Tuning a nanobody against a Calditrichota sorting domain protein

The target is a T9SS type A sorting domain-containing protein from Calditrichota, and the sequence used here may be just one domain of it. The binder is a nanobody (VHH).

Target sequence: MTGVGWAAQNQIFSAADHSLPALQQNQPNPFKYSTRIEYQLPGTNQVILKIYNILGQEIKTLVNEIQNEGIYTVEWDGTDWQGSEVAGGIYFCRLHTGDLVQTRRIILLK

Starting nanobody: QVQLQESGGGLVQPGGSLRLSCAASGTILSIGSTGWYRQAPGKERELVASILSSGRTRYAESVEGRFTISRDNVKNTLYLQMNSLKPEDTAMYYCRDGRRNSWGQGTQVTVSS

Predicted structure:
């Protein structure tokens, strides 16, 4: 009469899906000179990790390569790809891997 | 292929000095930001000093006035002069090239008895 429970089941999104890619909040945040960005990959995929300003302009590509399963740490030192300081303020770190895009807000102090 | 080779670490008594070097190949240090990071046992890696493409330098508060970063653009080599060393400066020190997101293998600095 109520077989609905099994059929409609929860996908169990929770437990099984903990293996999805996970972009962590950078630390320190806010930061002055350097911040660490950590993410986890549940399997091999192309990984693109970029920094954007509030206007959506790309500041720097931190990662653009195929990476295996694991936990990764990348530093951003508040500079563009030419090694120049960027203005203090709000930036966005965007991880794109496989089927997923995740974004974290980063605060740079001057 | 980028290679960063650190050298100059060692065991030194408190108050002593060391000069670290990082010879780079496969990248040009002067056209990006580059710097020294350190990681003590049980702690996260932290920035010690960096030098921007403009030549401007930045220092962690804990080392300001004691450490001096410099870059020899002809030799493509990064340096860290460490004076007045303290036990809390004990760590593995890593050279980083920010343009290529590349790291050296590190050189150990131990400040102790």
């Amino acid at each position: 009469m109520t077989g609905v429970g099994w059929a409609a089941q929860n996908q169990i999104f929770s437990a099984a899906d903990h293996s999805l890619p996970a972009l962590q909040q950078n630390q320190p945040n806010p930061f002055k000179y350097s911040t660490r960005i950590e993410y986890q990959l549940p399997g091999t995929n192309q990984v693109i990790l970029k920094i954007y300003n509030i206007l959506g302009q790309e500041i720097k590509t931190l990662v653009n390569e195929i990476q295996n399963e694991g936990i990764y740490t990348v530093e951003w030192d508040g500079t563009d790809w030419q090694g120049s300081e960027v203005a203090g303020g709000i930036y966005f770190c965007r991880l794109h891997t496989g089927d997923l895009v995740q974004t974290r807000r980063i605060i740079l102090l001057k | 292929q980028v290679q960063l080779q650190e050298s100059g670490g060692g065991l030194v008594q408190p108050g002593g000095s060391l000069r670290l070097s990082c010879a780079a190949s496969g990248t040009i240090l002067s056209i990006g930001s580059t710097g020294w990071y350190r990681q003590a046992p049980g702690k996260e890696r932290e920035l010690v000093a960096s030098i921007l493409s403009s030549g401007r330098t930045r220092y962690a508060e804990s080392v300001e006035g004691r450490f001096t970063i410099s870059r020899d653009n002809v030799k493509n080599t990064l340096y860290l002069q460490m004076n007045s060393l303290k036990p809390e400066d004990t760590a593995m020190y890593y050279c980083r090239d920010g343009r290529r997101n590349s790291w050296g293998q590190g050189t150990q600095v131990t400040v102790s008895s």

Residues are numbered sequentially along each chain, not by an antibody scheme. All structures and outcomes here are computed predictions, not laboratory measurements.

The site on the target combines strand residues, including Arg36, Lys60 and Glu75, with loop residues, including Tyr33, Ser34, Asp77, Thr79 and Gln82 through Glu85. The nanobody meets it with three binding loops, CDR1 to CDR3, and part of its framework. Each step makes several substitutions in the running best, which is initially the starting nanobody.

Step 1. Carrying tyrosine in place of Arg58, asparagine in place of Gly98 and leucine in place of Arg99, the nanobody is probably a far weaker binder than the running best. Arg58 forms a salt bridge with target Asp77, and the Gly98 backbone hydrogen-bonds to target Lys60. The variant has no reliable modelled placement, so its new contacts are unknown.

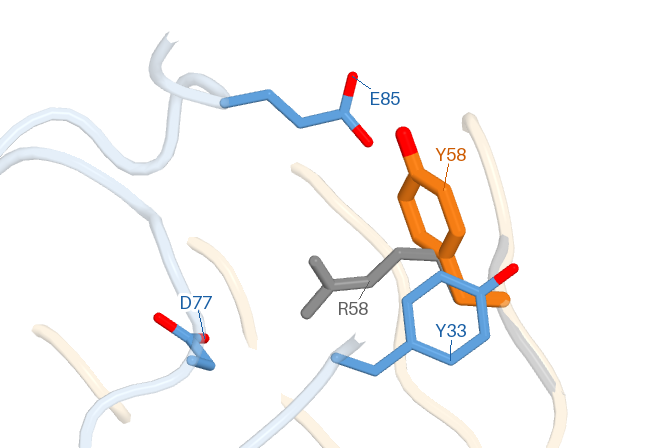
Tyrosine (orange) in place of binder Arg58 (gray), overlaid on the earlier pose, with target Tyr33, Asp77 and Glu85 (blue). These views use one predicted model apiece and draw its polar contacts as dashes; the text counts only contacts that most of the models share.

Step 2. The variant with leucine in place of Ile31, serine in place of Gly32, glycine in place of Ser33 and isoleucine in place of Ser53 is predicted to bind much less tightly. Ser33 hydrogen-bonds to target Asp77 and Thr79, and Ser53 to the backbone of target Gln82 and Gly83. The new pose is uncertain, but losing both hydroxyls could be costly.

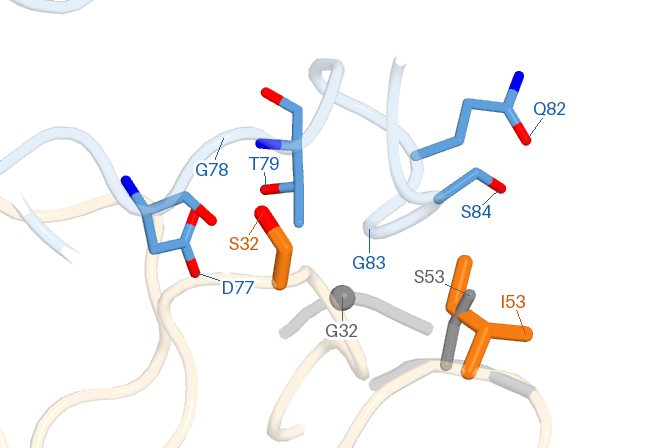
Binder Ile53 and Ser32, overlaid on the earlier pose, with target Thr79, Gln82 and Gly83.

Step 3. The predicted effect of glutamine in place of Gly32, alanine in place of Ser53 and threonine in place of Arg56 is that binding gets far weaker. Alanine lacks serine's hydroxyl, and threonine cannot reproduce the salt bridge from Arg56 to target Glu85. Either loss might matter, though no dependable complex emerges.

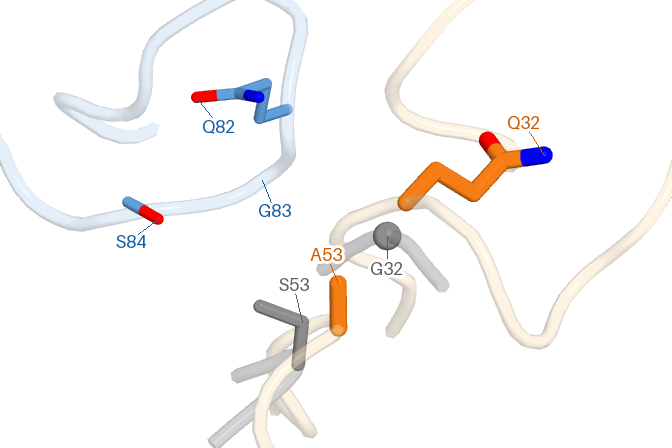
Binder Ala53 and Gln32 with target Gln82, Gly83 and Ser84.

Step 4. Modelled with glycine in place of Ser33, glutamine in place of Arg56 and phenylalanine in place of Asn101, the nanobody is seemingly a much weaker binder. Its placement is unresolved. Asn101 only grazes target Leu62 and Glu75, so suspicion falls more on removing partners of target Asp77 and Glu85.

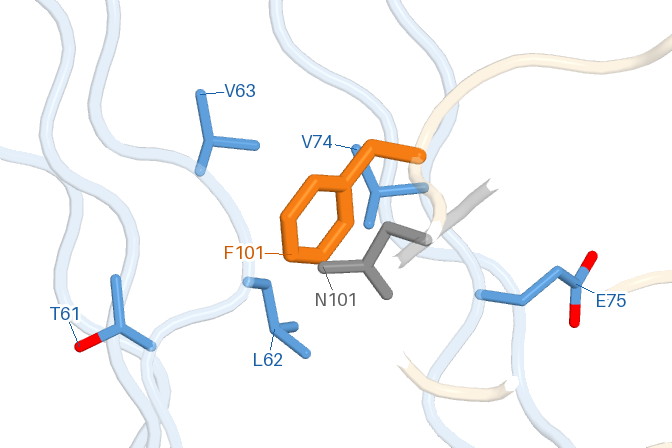
Binder Phe101, overlaid on the earlier pose, with target Leu62, Val74 and Glu75.

Step 5. Carrying leucine in place of Ile31, threonine in place of Arg58 and glutamine in place of Asn101, the nanobody probably binds far more weakly. Of the original three, only Arg58 makes substantial contacts, with target Tyr33 and Asp77. Without a trustworthy new pose, the cause stays open.

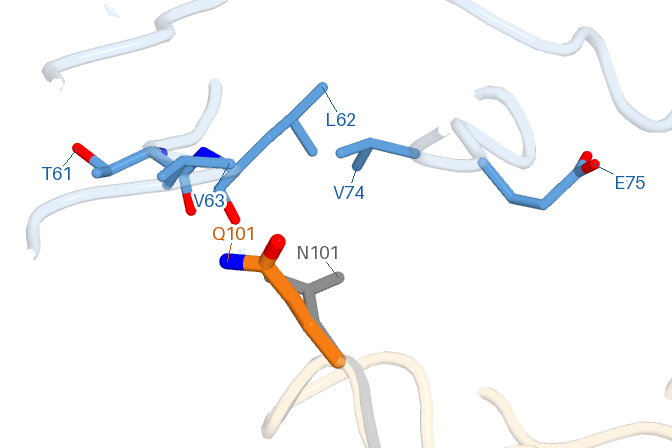
Binder Gln101, overlaid on the earlier pose, with target Leu62, Val74 and Glu75.

Step 6. The variant with valine in place of Gly32, tryptophan in place of Ser33 and arginine in place of Ser53 is expected to bind much less tightly. Three small residues facing the target's Asp77 to Gly83 stretch all grow. Crowding is plausible, although the modelled complex is too uncertain to show it.

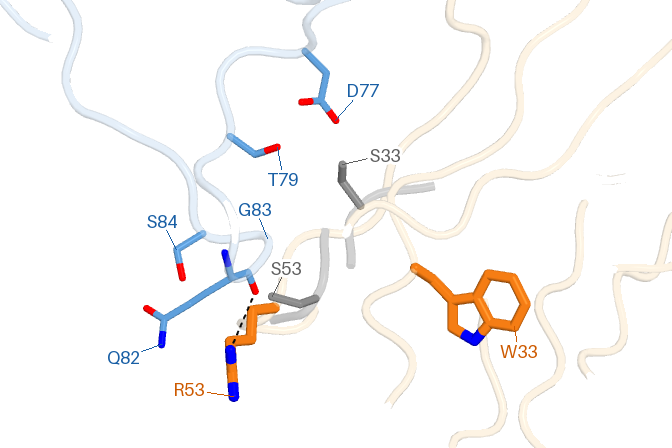
Binder Arg53 and Trp33 with target Asp77, Thr79, Gln82 and Gly83.

Step 7. The likely effect of tyrosine in place of Ser53, methionine in place of Arg58, glutamate in place of Tyr59 and histidine in place of Arg96 is that predicted binding gets far weaker. Both arginines pair with target Asp77, and Arg96 also hydrogen-bonds to the backbone of target Glu75. No clear pose results; a more negative binder may suit this acidic patch poorly.

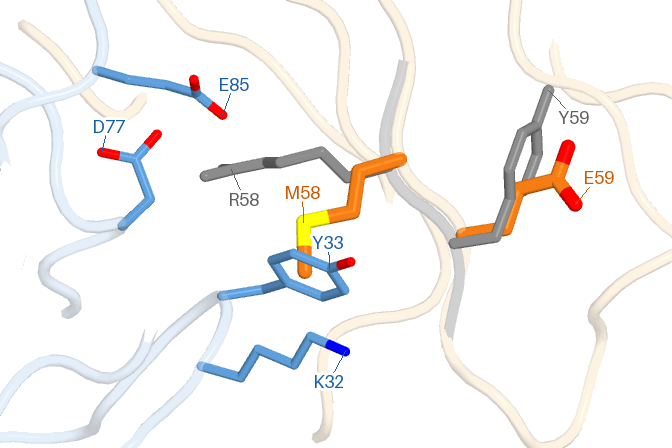
Binder Met58 and Glu59, overlaid on the earlier pose, with target Lys32, Tyr33, Asp77 and Glu85.

Step 8. Modelled with glutamine in place of Ser33, leucine in place of Arg58, valine in place of Arg99 and tyrosine in place of Asn101, the nanobody seems a much weaker binder. Its contacts cannot be assigned. Glutamine can hydrogen-bond, but may be too long for serine's spot beside target Asp77 and Thr79.

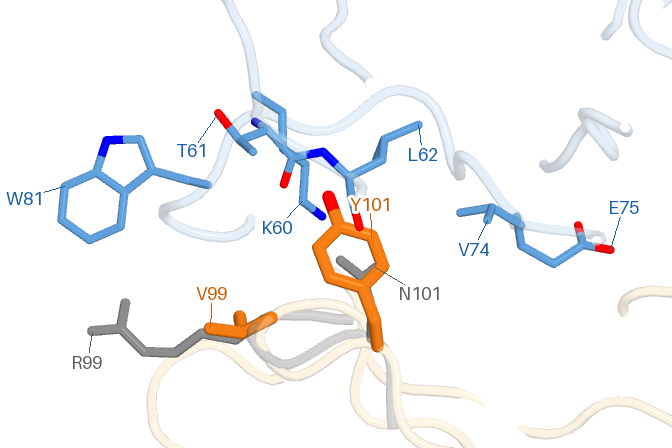
Binder Tyr101 and Val99, overlaid on the earlier pose, with target Lys60, Leu62, Glu75 and Trp81.

Step 9. Carrying glutamate in place of Ser33 and glycine in place of both Leu52 and Arg56, the nanobody is probably a far weaker binder. Target Glu85 normally has Leu52 resting against it and Arg56 balancing its charge, and glycine offers neither service. Glutamate may also repel target Asp77, though the new geometry is unknown.

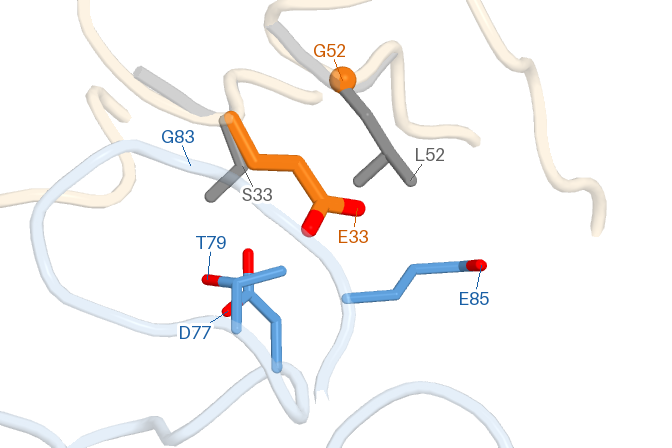
Binder Glu33 and Gly52, overlaid on the earlier pose, with target Asp77, Thr79 and Glu85.

Step 10. The variant with threonine in place of Ile31, alanine in place of Gly32 and aspartate in place of Ser33 is predicted to bind much less tightly. It finds no convincing placement. Ile31 and Gly32 only brush the target, so the likelier problem is an acid replacing a hydrogen-bond donor beside target Asp77.

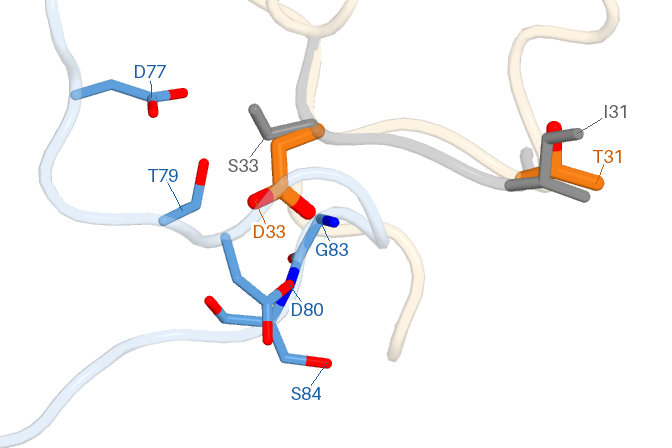
Binder Asp33 and Thr31, overlaid on the earlier pose, with target Asp77, Thr79 and Gly83.

Step 11. The expected effect of serine in place of Gly32, alanine in place of Ser33, glutamate in place of Ser53 and aspartate in place of Arg99 is that binding gets far weaker. Two hydrogen-bonding serines disappear and two acids arrive near an already acidic surface. Both changes could contribute, but the pose is unresolved.

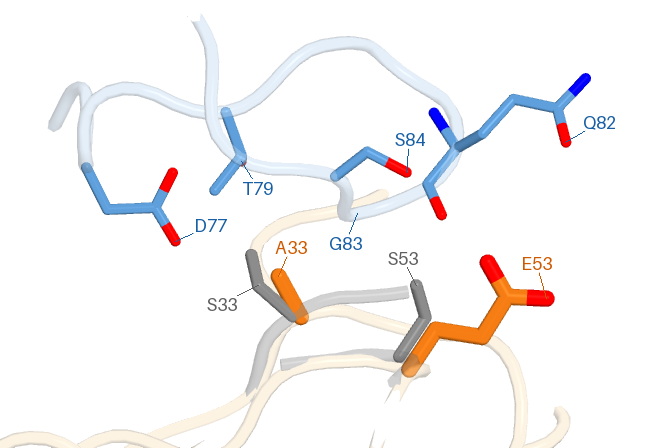
Binder Glu53 and Ala33, overlaid on the earlier pose, with target Asp77, Thr79, Gln82 and Gly83.

Step 12. Modelled with threonine in place of Ile31, phenylalanine in place of Tyr59, valine in place of Arg96 and glycine in place of Asn101, the nanobody seems a much weaker binder. No reliable complex emerges. Of the four, only Arg96 is closely engaged beforehand, making its links to target Glu75 and Asp77 the most plausible loss.

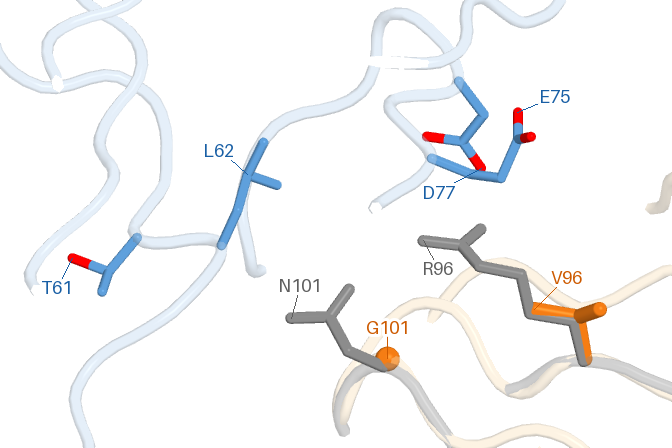
Binder Val96 and Gly101, overlaid on the earlier pose, with target Leu62, Glu75 and Asp77.

Step 13. Carrying glycine in place of Ser53, tyrosine in place of Arg58 and arginine in place of Tyr59, the nanobody probably binds far more weakly. Glycine has no hydroxyl to offer the backbone of target Gln82 and Gly83, and may loosen CDR2. The uncertain pose cannot separate this from the other substitutions.

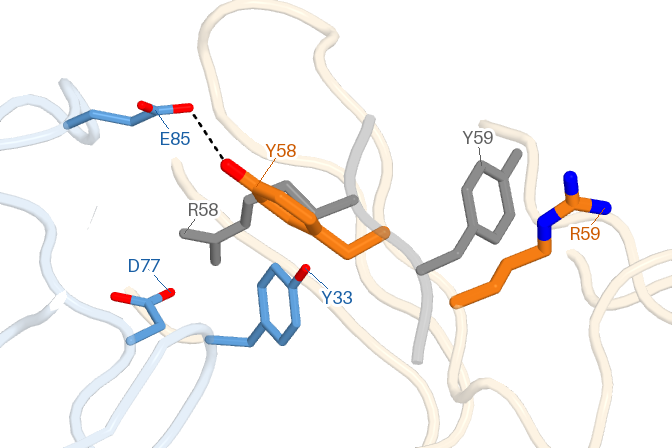
Binder Tyr58 and Arg59 with target Tyr33, Asp77 and Glu85.

Step 14. The variant with leucine in place of Ile31 and tyrosine in place of both Arg56 and Arg96 is expected to bind much less tightly. Its placement is unclear, but neutral rings cannot keep the salt bridges to target Glu85 and Asp77, which may explain the drop. The starting nanobody remains the running best.

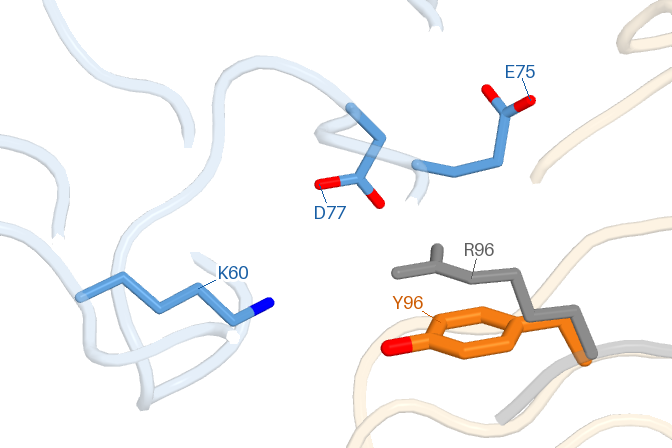
Binder Tyr96, overlaid on the earlier pose, with target Lys60, Glu75 and Asp77.

Step 15. The likely effect of glycine in place of Ser33, lysine in place of Arg58 and arginine in place of Gly98 is a large drop in predicted binding. Lysine preserves a charge, but the Ser33 hydroxyl goes, and the new arginine might repel target Lys60. There is no dependable pose to check either idea.

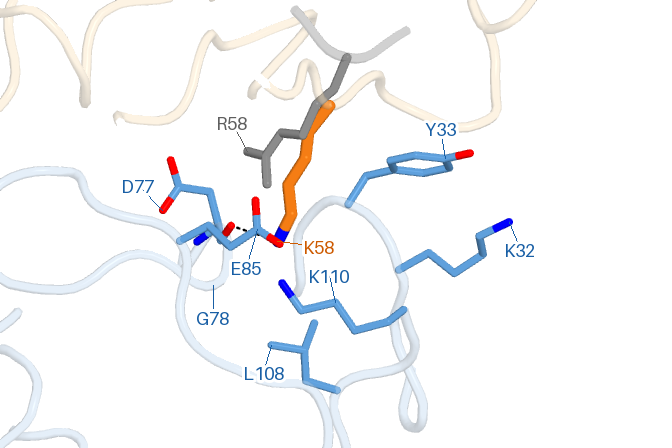
Binder Lys58 with target Tyr33, Asp77, Glu85 and Lys110.

Step 16. Modelled with histidine in place of Ile31, asparagine in place of Thr34, phenylalanine in place of Leu52 and tyrosine in place of Arg100, the nanobody is seemingly a stronger binder. Where Leu52 lies against target Glu85, the broader Phe52 ring covers target Thr79 too, and binder Ser33 also settles against that threonine. His31 only skims target Trp81, Gln82 and Gly83, while binder positions 34 and 100 make no lasting contact before or after. Elsewhere, binder Arg58 gives up its bonds to target Asp77, hydrogen-bonds to the backbone of target Lys32 and approaches the like charge of target Lys110. Binder Glu44 loses its packing against target Arg36 but keeps the salt bridge. Fuller packing around target Thr79 may explain the gain, though no substitution is tested alone. All four enter the running best.

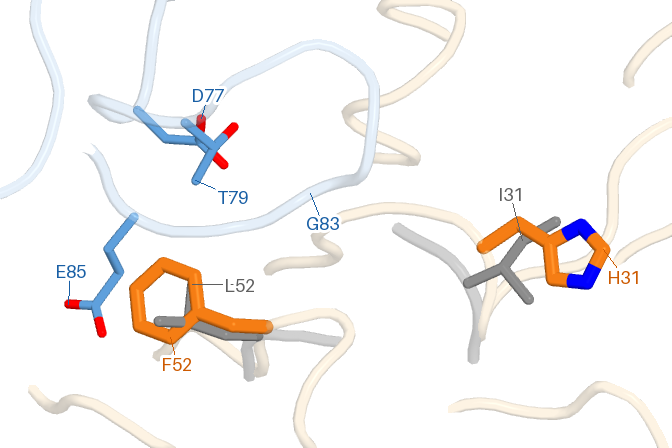
Binder Phe52 and His31 with target Asp77, Thr79, Gly83 and Glu85.

Step 17. Carrying tyrosine in place of both Ser53 and Arg96, and glutamate in place of Arg99, the nanobody is probably a far weaker binder than the new running best. The pose is unresolved. A ring may be too bulky beside target Gly83, and target Asp77 loses its remaining salt-bridge partner.

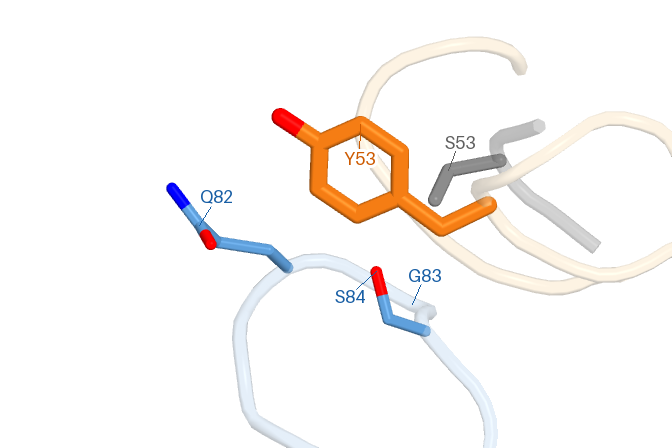
Binder Tyr53, overlaid on the earlier pose, with target Gln82, Gly83 and Ser84.

Step 18. The variant with leucine in place of Arg56, glutamate in place of Tyr59, aspartate in place of Gly98 and serine in place of Asn101 is predicted to bind much less tightly. Leucine cannot form the salt bridge to target Glu85, and replacing glycine may disturb the backbone bond to target Lys60. Without a credible complex, both explanations remain tentative.

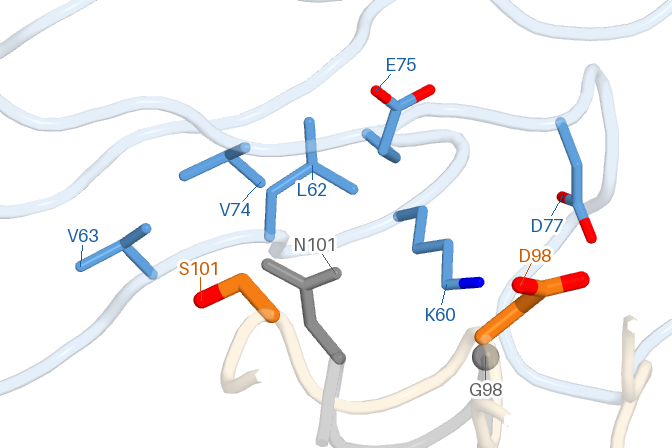
Binder Asp98 and Ser101, overlaid on the earlier pose, with target Lys60, Leu62 and Glu75.

Step 19. The predicted effect of threonine in place of Ser53, valine in place of Arg58 and phenylalanine in place of Tyr59 is that binding gets stronger. Threonine, also small and hydroxyl-bearing, keeps serine's hydrogen bonds to the backbone of target Gln82 and Gly83. Val58 still rests on target Tyr33, but sheds arginine's hydrogen bond to target Lys32, a salt bridge it has by now with target Glu85, and its charge near target Lys110. Phe59, like the tyrosine, just grazes target Tyr33, and binder Ser33 loses its packing against target Thr79. Relief of repulsion might help, but the contacts do not single out a cause. All three substitutions are kept.

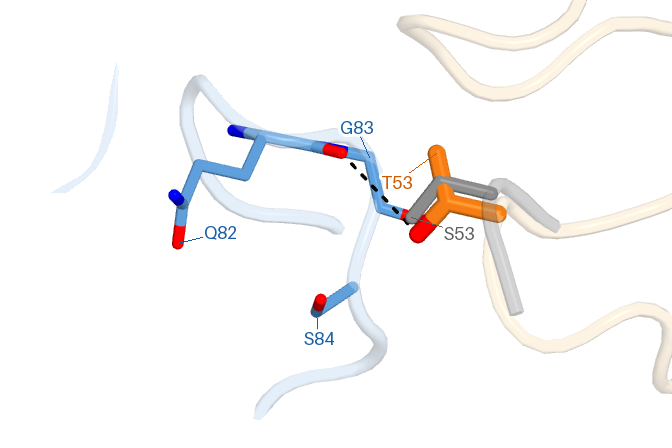
Binder Thr53 with target Gln82, Gly83 and Ser84.

The best design overall combines steps 16 and 19, carrying His31, Asn34, Phe52, Thr53, Val58, Phe59 and Tyr100. It is predicted to bind more tightly than the start, with moderate confidence in the modelled interface.

Final nanobody: QVQLQESGGGLVQPGGSLRLSCAASGTILSHGSNGWYRQAPGKERELVASIFTSGRTVFAESVEGRFTISRDNVKNTLYLQMNSLKPEDTAMYYCRDGRYNSWGQGTQVTVSS

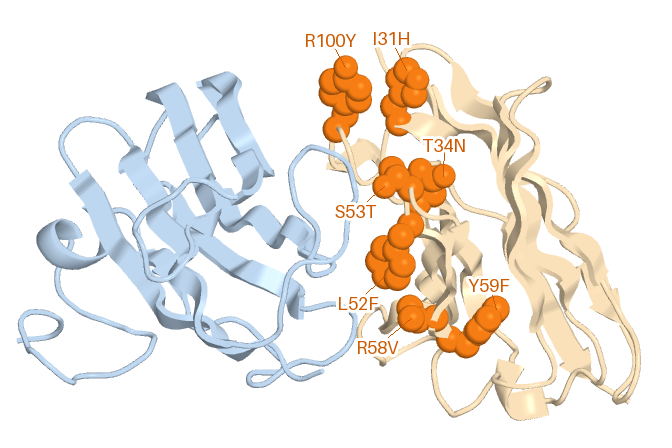
The final complex, with the target pale blue, the binder pale orange and side chains that differ from the start as orange spheres.

What does this target want? The predictions favor small hydroxyl side chains facing its loop: serine at binder position 33 for target Asp77 and Thr79, and serine or threonine at 53 for the backbone of target Gln82 and Gly83. They favor arginines at binder positions 56 and 96, paired with target Glu85 and Asp77. Phenylalanine at 52 supplies broad packing, and position 58 need not be charged, since valine there maintains contact with target Tyr33.

Binder Gly98 and Asn101 add hydrogen bonds to target Lys60 and the backbone of target Leu62. The nanobody's framework residues Tyr37, Glu44, Leu47 and Trp103 together engage target Tyr33, Ser34, Arg36 and Glu75, though alternatives there are untested.

The predictions disfavor bulky, acidic or hydroxyl-free side chains at binder positions 33 and 53, removal of Arg56 or Arg96, replacement of Gly32 or Gly98, and extra acids in the binding loops. Because the substitutions always come in groups, each preference is an inference. Together they point toward preserving the short hydrogen-bonding side chains and those two arginines while adjusting the packing around them.